Q: The target is a DUF1311 domain-containing protein from an unclassified Symploca.

Target sequence: MLTSSKLGLLTAISALIALNTGCAAPEQSTTSSTSAVAETTAQNPTTITDGEIANKETSLDCDNAQTQAEINACAGLQAQAADKKLNQVYQQLQAKVKDSPQEQRLIEAQQQWIKFRDADCEYAKGQYEGGSIVPTIQAGCMTRLTEQRTKDLEEYLE

Starting minibinder: MTEEEEAAEVFYQARSRVARNGGRAKNPREARRLLRKLVELEKAEASAEEIRRASQELLRALQ

Computed backbone of the complex, before any changes:
């Protein structure tokens, strides 16, 4: 696994992180994880495969979370479940309108909704900036908006 | 149970309730104000008594 070792590799790894965006590579890090770096390197928790996360998170007792880390993880599970349900409903609606002008309208509406959701939840969590509860606030915001969107799309399936 | 343990228990009960409510509350303006107050107390490393008292206020606002 030491695959090509790595004398320069160690140095290159640091430089690689620093160079992910032209002039931003060292800047990304230097700004204390500034918004620029966070914007480009944020791993979307929603991109995690449901099976693996669900298995790990089933060892959490969300009825009895007793630390902020456990509370954050449980809120993240709720957001993942809401996202999974929305994706199922969206796929059904997209299939219903496939190959019609409504398909492209649905795609565009969903893309704009995602941008709104992310921006709205960034604002909401900013009310608590610096607090250890921020990930819980963001996950709760995502859950609320996602569940509302799911209900709206379900009405189109009726 | 120590004062600090009692304060931590109420502190996390309030935060768990915030998570479960998804931000909904009967008095949402008051709940947000109290949660911001609690965050500021956390950042200031306030005493266990202050943390416990603010956490209890938040729990009441979330009911």
């Amino acid at each position: 696994m030491l695959t090509s070792s790595k004398l320069g590799l160690l140095t290159a790894i640091s430089a690689l992180i620093a160079l992910n965006t032209g002039c931003a590579a060292p800047e990304q890090s230097t700004t204390s994880s500034t918004s620029a770096v966070a914007e480009t390197t944020a791993q979307n928790p929603t991109t995690i495969t449901d099976g693996e996360i669900a298995n790990k998170e089933t060892s959490l007792d969300c009825d009895n979370a007793q630390t902020q880390a456990e509370i954050n993880a449980c809120a993240g599970l709720q957001a993942q479940a809401a996202d999974k349900k929305l994706n199922q409903v969206y796929q059904q609606l997209q299939a219903k309108v496939k190959d019609s002008p409504q398909e492209q309208r649905l795609i565009e509406a969903q893309q704009q909704w995602i941008k709104f959701r992310d921006a709205d939840c960034e604002y909401a969590k900013g009310q608590y900036e610096g607090g250890s509860i921020v990930p819980t606030i963001q996950a709760g915001c995502m859950t609320r908006l996602t569940e509302q969107r799911t209900k709206d799309l379900e009405e189109y399936l009726e | 149970m120590t004062e600090e343990e009692e304060a931590a228990e109420v502190f996390y009960q309030a935060r768990s309730r915030v998570a479960r409510n998804g931000g909904r509350a009967k008095n949402p303006r008051e709940a947000r104000r109290l949660l911001r107050k609690l965050v500021e107390l956390e950042k200031a490393e306030a005493s266990a008594e202050e943390i416990r008292r603010a956490s209890q206020e938040l729990l009441r606002a979330l009911q």

All structures and effects here come from comparing computed predictions, not from measurement.

What does E42T do to the binder?

A: The binder's Glu42, on helix 2, hydrogen-bonds to the backbone and side chain of Ser132 in a target loop. With threonine there, predicted affinity falls sharply. The mutant has no reliable placement on the target, so its contacts are unknown, but threonine is probably too short to reach the serine.

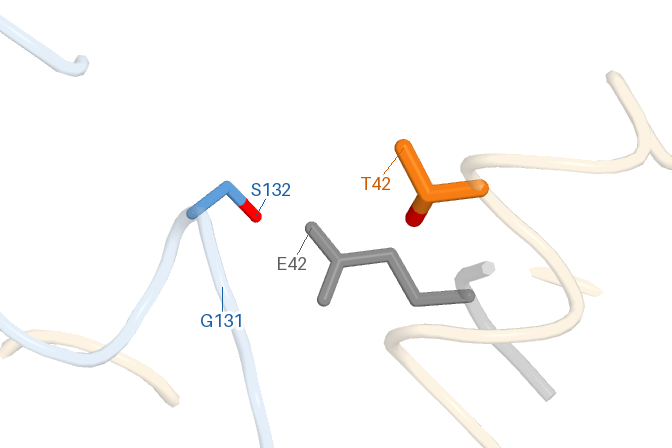
E42T beside target Gly131 and Ser132, with the old side chain in gray, the new one in orange and the target's residues in blue. The close-ups each come from a single predicted structure, whose polar contacts are dashed; a bond that most other predictions lack is treated as absent in the text.

Q: What about L35E?

A: Leu35, also on helix 2, rests against the target's Tyr128 and Ile133. Predicted affinity falls a long way, and no convincing complex forms. A charged carboxylate is likely a poor partner for these largely nonpolar side chains.

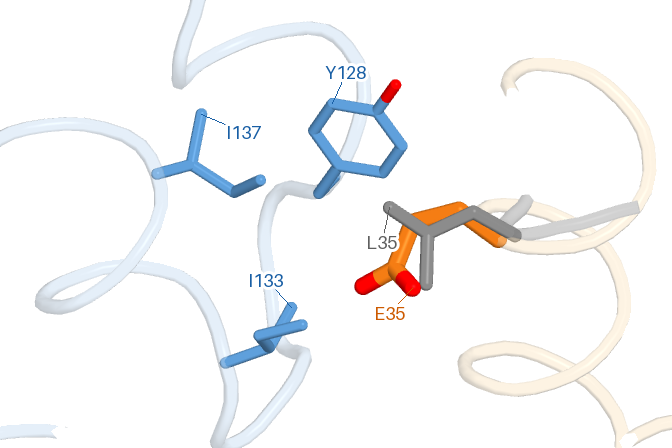
L35E overlaid on the earlier design's pose, with target Tyr128, Ile133 and Ile137.

Q: How does R15F+V18R fare?

A: Both sit on helix 1. Arg15 hydrogen-bonds to the target's Gln68 and Ser132 and leans on its Ile133, while Val18 grazes target Ile133 and Ile137. Predicted affinity falls, and the binding geometry becomes uncertain. Phenylalanine cannot make arginine's hydrogen bonds, and the new arginine brings charge near hydrophobic residues. Either could be responsible.

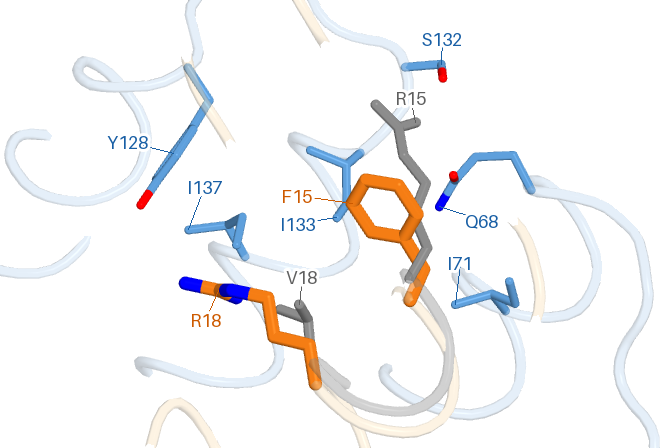
R15F+V18R overlaid on the earlier pose, near target Gln68, Ser132, Ile133 and Ile137.

Q: And R15V alone?

A: This replaces the same arginine, with its links to target Gln68, Ser132 and Ile133. Again predicted affinity falls, with no dependable pose. Valine, like phenylalanine, has no polar group, which suggests that hydrogen bonding matters here.

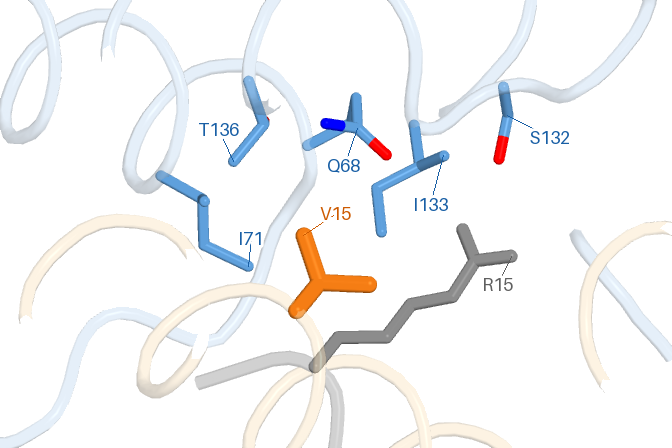
R15V with target Gln68, Ile71, Ser132, Ile133 and Thr136.

Q: What happens with K43E?

A: Lys43, on helix 2, hydrogen-bonds to the backbone of the target's Glu129 and lies against its Gly130. Predicted affinity falls when the charge is reversed. The mutant cannot be placed with confidence, though repulsion from the target's glutamate is a plausible cause.

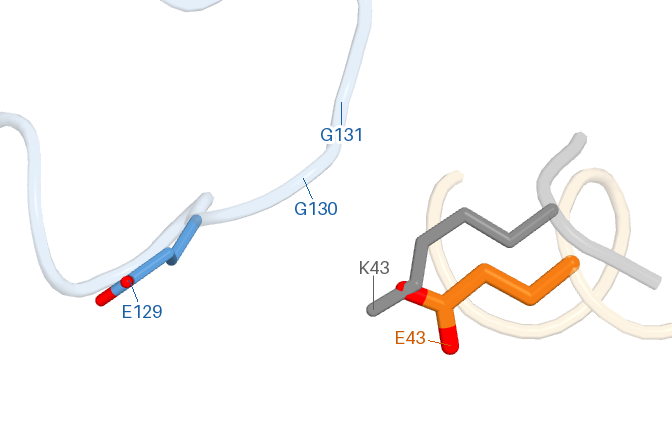
K43E overlaid on the earlier pose, beside target Glu129, Gly130 and Gly131.

Q: What does E42Q give?

A: Glu42, the partner of target Ser132, keeps its length but loses its charge. Predicted affinity falls, though less than with threonine, and the pose is unresolved. Reach alone seems insufficient: a carboxylate probably accepts the serine's hydrogen bonds better than an amide does.

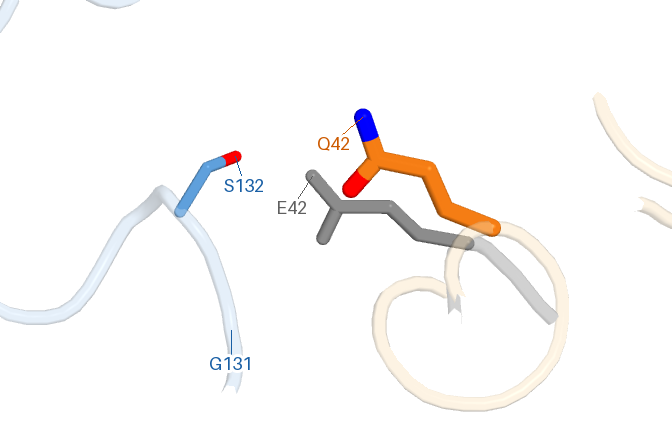
E42Q overlaid on the earlier pose, beside target Gly131 and Ser132.

Q: How about G22L?

A: Gly22, on helix 1, has only faint contact with the target's Gly140 and Arg144. Predicted affinity rises sharply, and this mutant replaces the starting design as the incumbent, on which further edits are made.

The binder shifts, leaving Leu22 brushing target Tyr128 and Ile137. Binder Val18 now meets target Thr136, while binder Leu35 loses target Ile133. The new leucine's light contacts hardly explain so large a gain. It may steady the helix, as leucine favors helices much more than glycine does, or encourage a better overall seating.

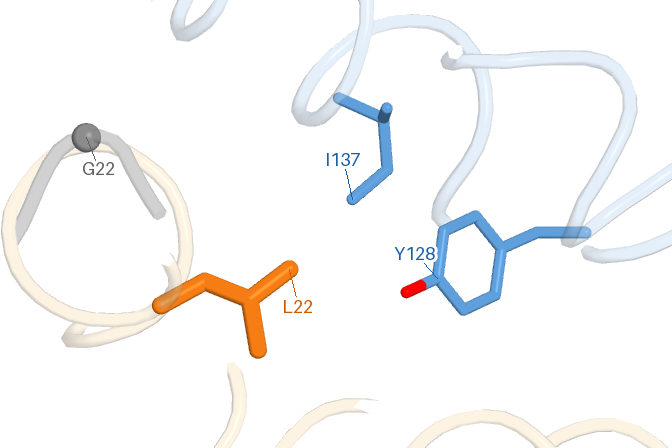
G22L with the old binder overlaid on the new pose, near target Tyr128 and Ile137.

Q: What does R15N do on that background?

A: Arg15 still bonds to target Gln68 and Ser132 and touches Ile133. Predicted affinity rises, so R15N joins G22L in the incumbent.

Asn15 gives up the serine but keeps the Gln68 bond and the Ile133 contact. Elsewhere, binder Val18 gains packing on target Ile133, binder Val39 meets target Gly131, and binder Glu42 picks up the bond to the target's Ser132 backbone also seen in the starting design. A compact polar residue may let its neighbors settle closer while preserving a bond that valine and phenylalanine cannot offer.

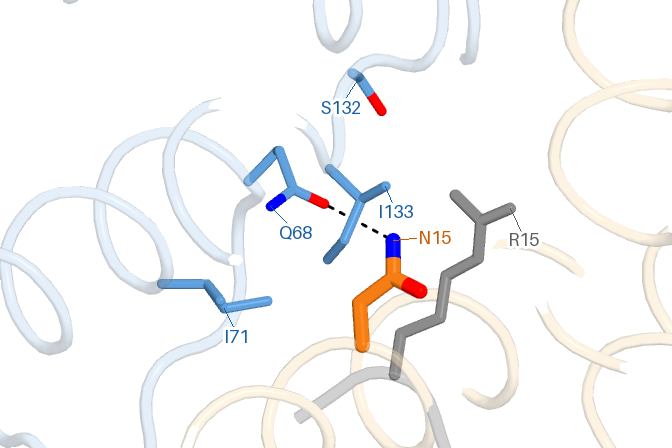
R15N with target Gln68, Ile71, Ser132 and Ile133.

Q: What comes of L35V+K43N?

A: In the incumbent, Leu35 sits against target Tyr128 and Ile137, and Lys43 engages the target's Glu129 backbone and Gly130. There is a steep fall in predicted affinity. Yet Val35 touches target Tyr128 and Ile133, and Asn43 keeps the lysine's partners, so the contacts do not explain the loss. Less hydrophobic bulk or the missing positive charge could matter, but the edits cannot be separated.

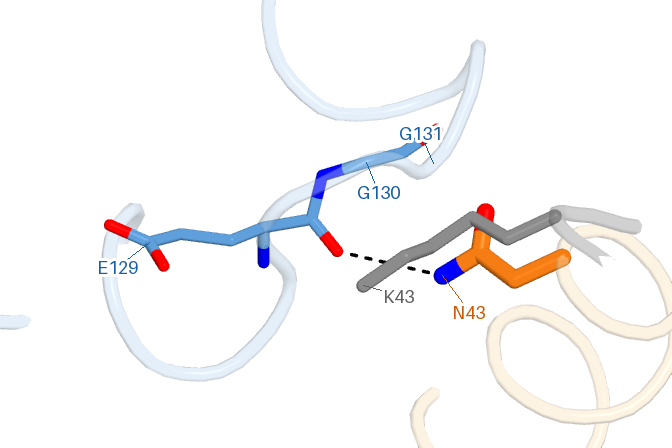
K43N beside target Glu129, Gly130 and Gly131.

Q: And F11V?

A: Phe11, on helix 1, only skims the target's Gln68 and Ser132. Predicted affinity falls. Val11 makes no lasting contact with the target, although binder Leu35 regains target Ile133. The ring may cover the edge of the interface, or support the helix, more than its light contacts suggest.

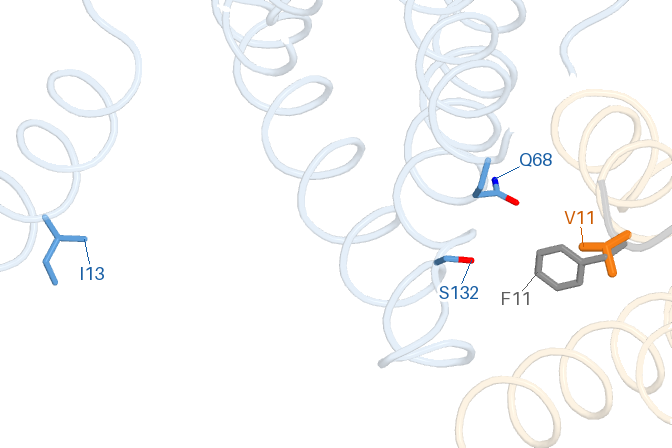
F11V with target Ile13, Gln68 and Ser132.

Q: What is the effect of R32M+E42H?

A: Arg32, on helix 2, lightly touches target Tyr128, while Glu42 bonds to and rests against target Ser132. Predicted affinity falls heavily, and no trustworthy pose emerges. Losing the glutamate is the likelier cause, given the other replacements there, but R32M may contribute.

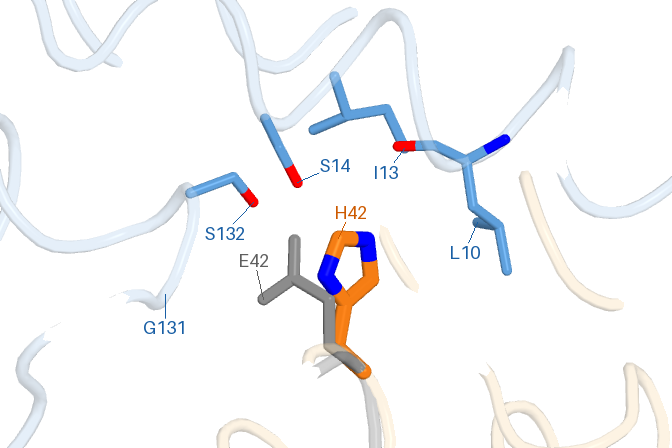
E42H overlaid on the earlier pose, with target Leu10, Ile13, Ser14, Gly131 and Ser132.

Q: How does Y12S turn out?

A: Tyr12, on helix 1, spreads across the target's Gln66, Thr67, Gln68 and Ile71. With serine, predicted affinity falls. Ser12 hydrogen-bonds to the backbone of target Ala65 and Gln66, but that apparently does not replace the broad surface the ring covers.

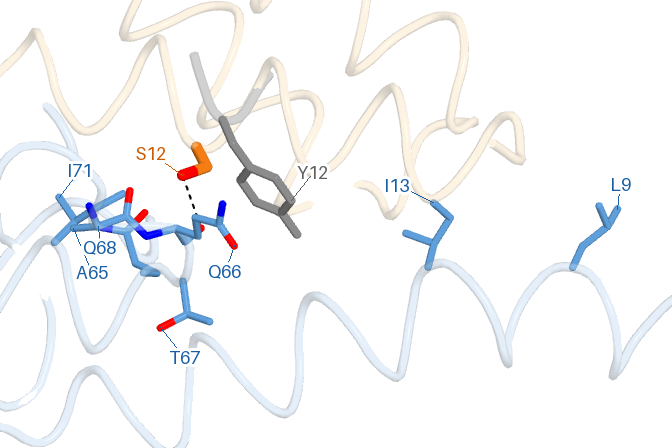
Y12S near target Ala65, Gln66, Thr67, Gln68 and Ile71.

Q: What about N15T?

A: Asn15 bonds to target Gln68 and touches target Ile133. Predicted affinity is essentially unchanged, and the incumbent keeps asparagine. Thr15 makes the same contacts, and binder Leu35 adds one with target Ile133. Threonine resembles valine in shape but carries a hydroxyl, which fits a preference for a small hydrogen-bonding residue, though the valine mutant has a different background.

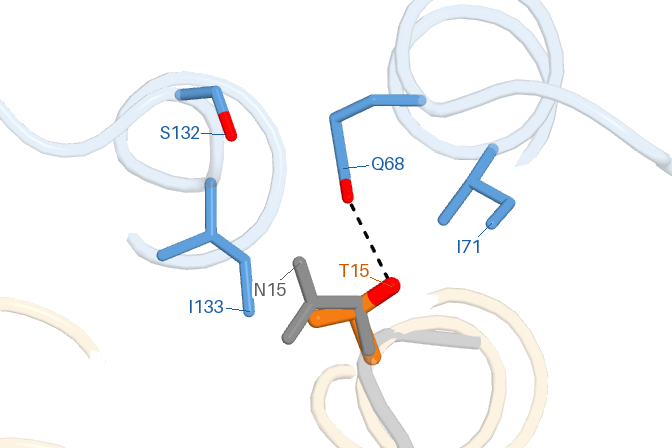
N15T with target Gln68, Ile71, Ser132 and Ile133.

Q: What happens with S16A+R20K?

A: Both are on helix 1. Ser16 lies against target Ile71. Arg20, which forms a salt bridge with target Asp63 in the starting design, now just grazes target Gln78. Predicted affinity rises, and both edits enter the incumbent.

The binder repositions: Ala16 stays on the isoleucine, Lys20 has no persistent partner, and binder Val18 loses target Thr136. Alanine plausibly suits both the helix and a nonpolar neighbor better than serine does, but neither edit can be credited alone.

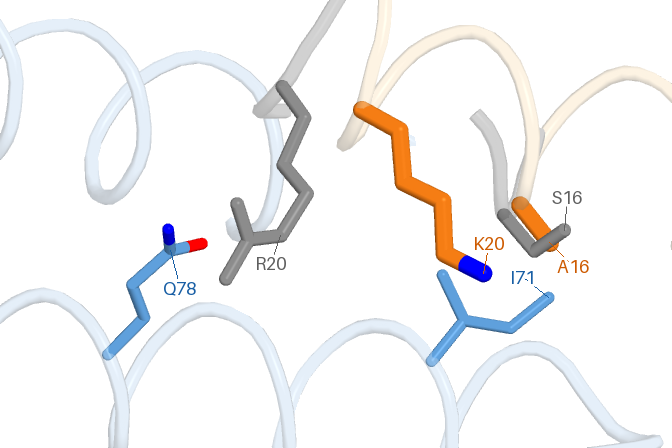
S16A+R20K with target Ile71 and Gln78.

Q: What does Y12N give?

A: Tyr12 still covers target Gln66, Thr67, Gln68 and Ile71. This mutant's predicted affinity falls. Asn12 bonds to the Gln66 backbone and touches Gln66 and Thr67, but no longer reaches the target's Gln68 or Ile71. As with serine, added hydrogen bonding seems a poor trade for the ring's packing.

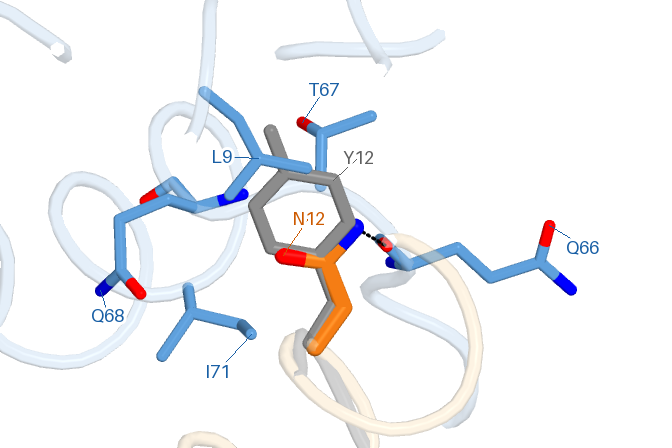
Y12N with the old binder overlaid on the new pose, near target Gln66, Thr67, Gln68 and Ile71.

Q: And V10L+Y12N?

A: Val10, on helix 1, has no regular contact with the target, and Tyr12 covers the patch just described. Relative to the incumbent, predicted affinity falls. Leu10 also stays out of the interface, and Asn12 makes the same reduced contacts as before, so the missing tyrosine probably accounts for the loss.

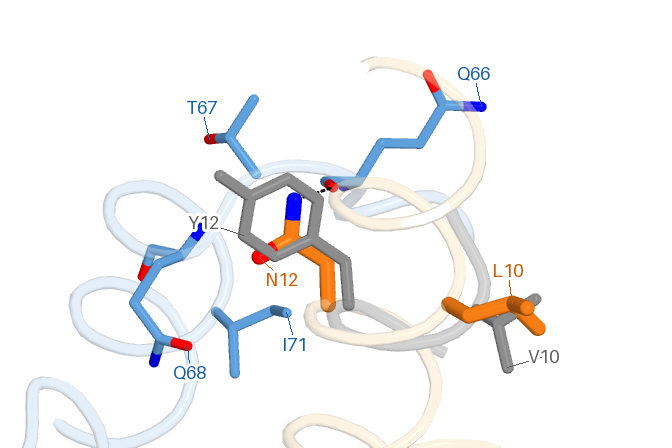
V10L+Y12N with target Gln66, Thr67, Gln68 and Ile71.

Q: How does F11K fare?

A: Phe11 has glancing contact with target Gln68 and Ser132. Predicted affinity falls with lysine in its place. Lys11 brushes only the serine, and binder Glu42 stops packing against target Gly131. Since lysine is comfortable in helices, this result and the valine one together point toward a role for the ring itself, though the contacts leave the reason unclear.

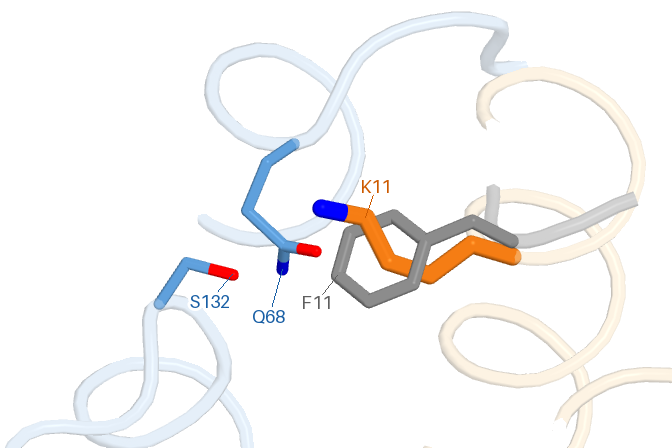
F11K beside target Gln68 and Ser132.

Q: Which design comes out best overall?

A: The incumbent, carrying R15N+S16A+R20K+G22L. Its predicted affinity is far above that of the start, and its interface is modelled with confidence.

Final sequence: MTEEEEAAEVFYQANARVAKNLGRAKNPREARRLLRKLVELEKAEASAEEIRRASQELLRALQ

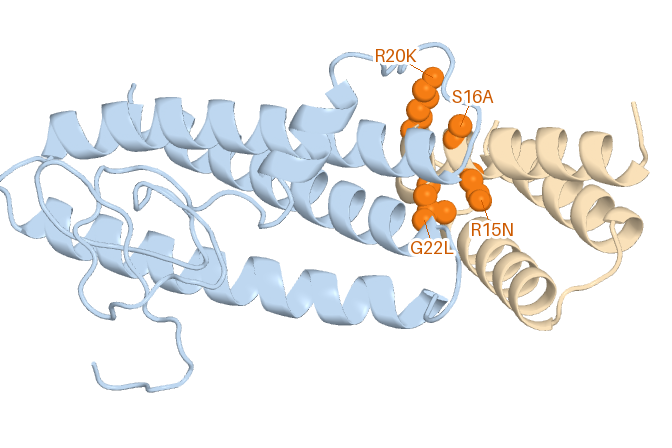
The final complex, with the target in pale blue, the binder in pale orange and side chains that differ from the start as orange spheres.

Q: What does this target want from a binder?

A: On binder helix 2, the predictions favor glutamate at 42 to hydrogen-bond with target Ser132, and leucine at 35 against target Tyr128 and Ile133. Binder Arg36 and Val39 also rest on that tyrosine, though no mutant tests them. Lysine is favored at 43, beside the backbone of target Glu129.

On helix 1, they favor tyrosine at 12, spanning target Gln66, Thr67, Gln68 and Ile71, and a small polar residue at 15, asparagine or threonine, bonding to Gln68. Binder Ala16 and Val18 supply nonpolar contact with target Ile71 and Ile133 respectively, with the alanine's benefit seen only alongside R20K. Phenylalanine at 11 and leucine at 22 are preferred despite little direct contact, so positions at the rim deserve attention too.

The predictions argue against replacing the carboxylate at 42, putting negative charge at 35 or 43, using a purely nonpolar side chain at 15, or trading the rings at 11 and 12 for smaller side chains, even when a new hydrogen bond results.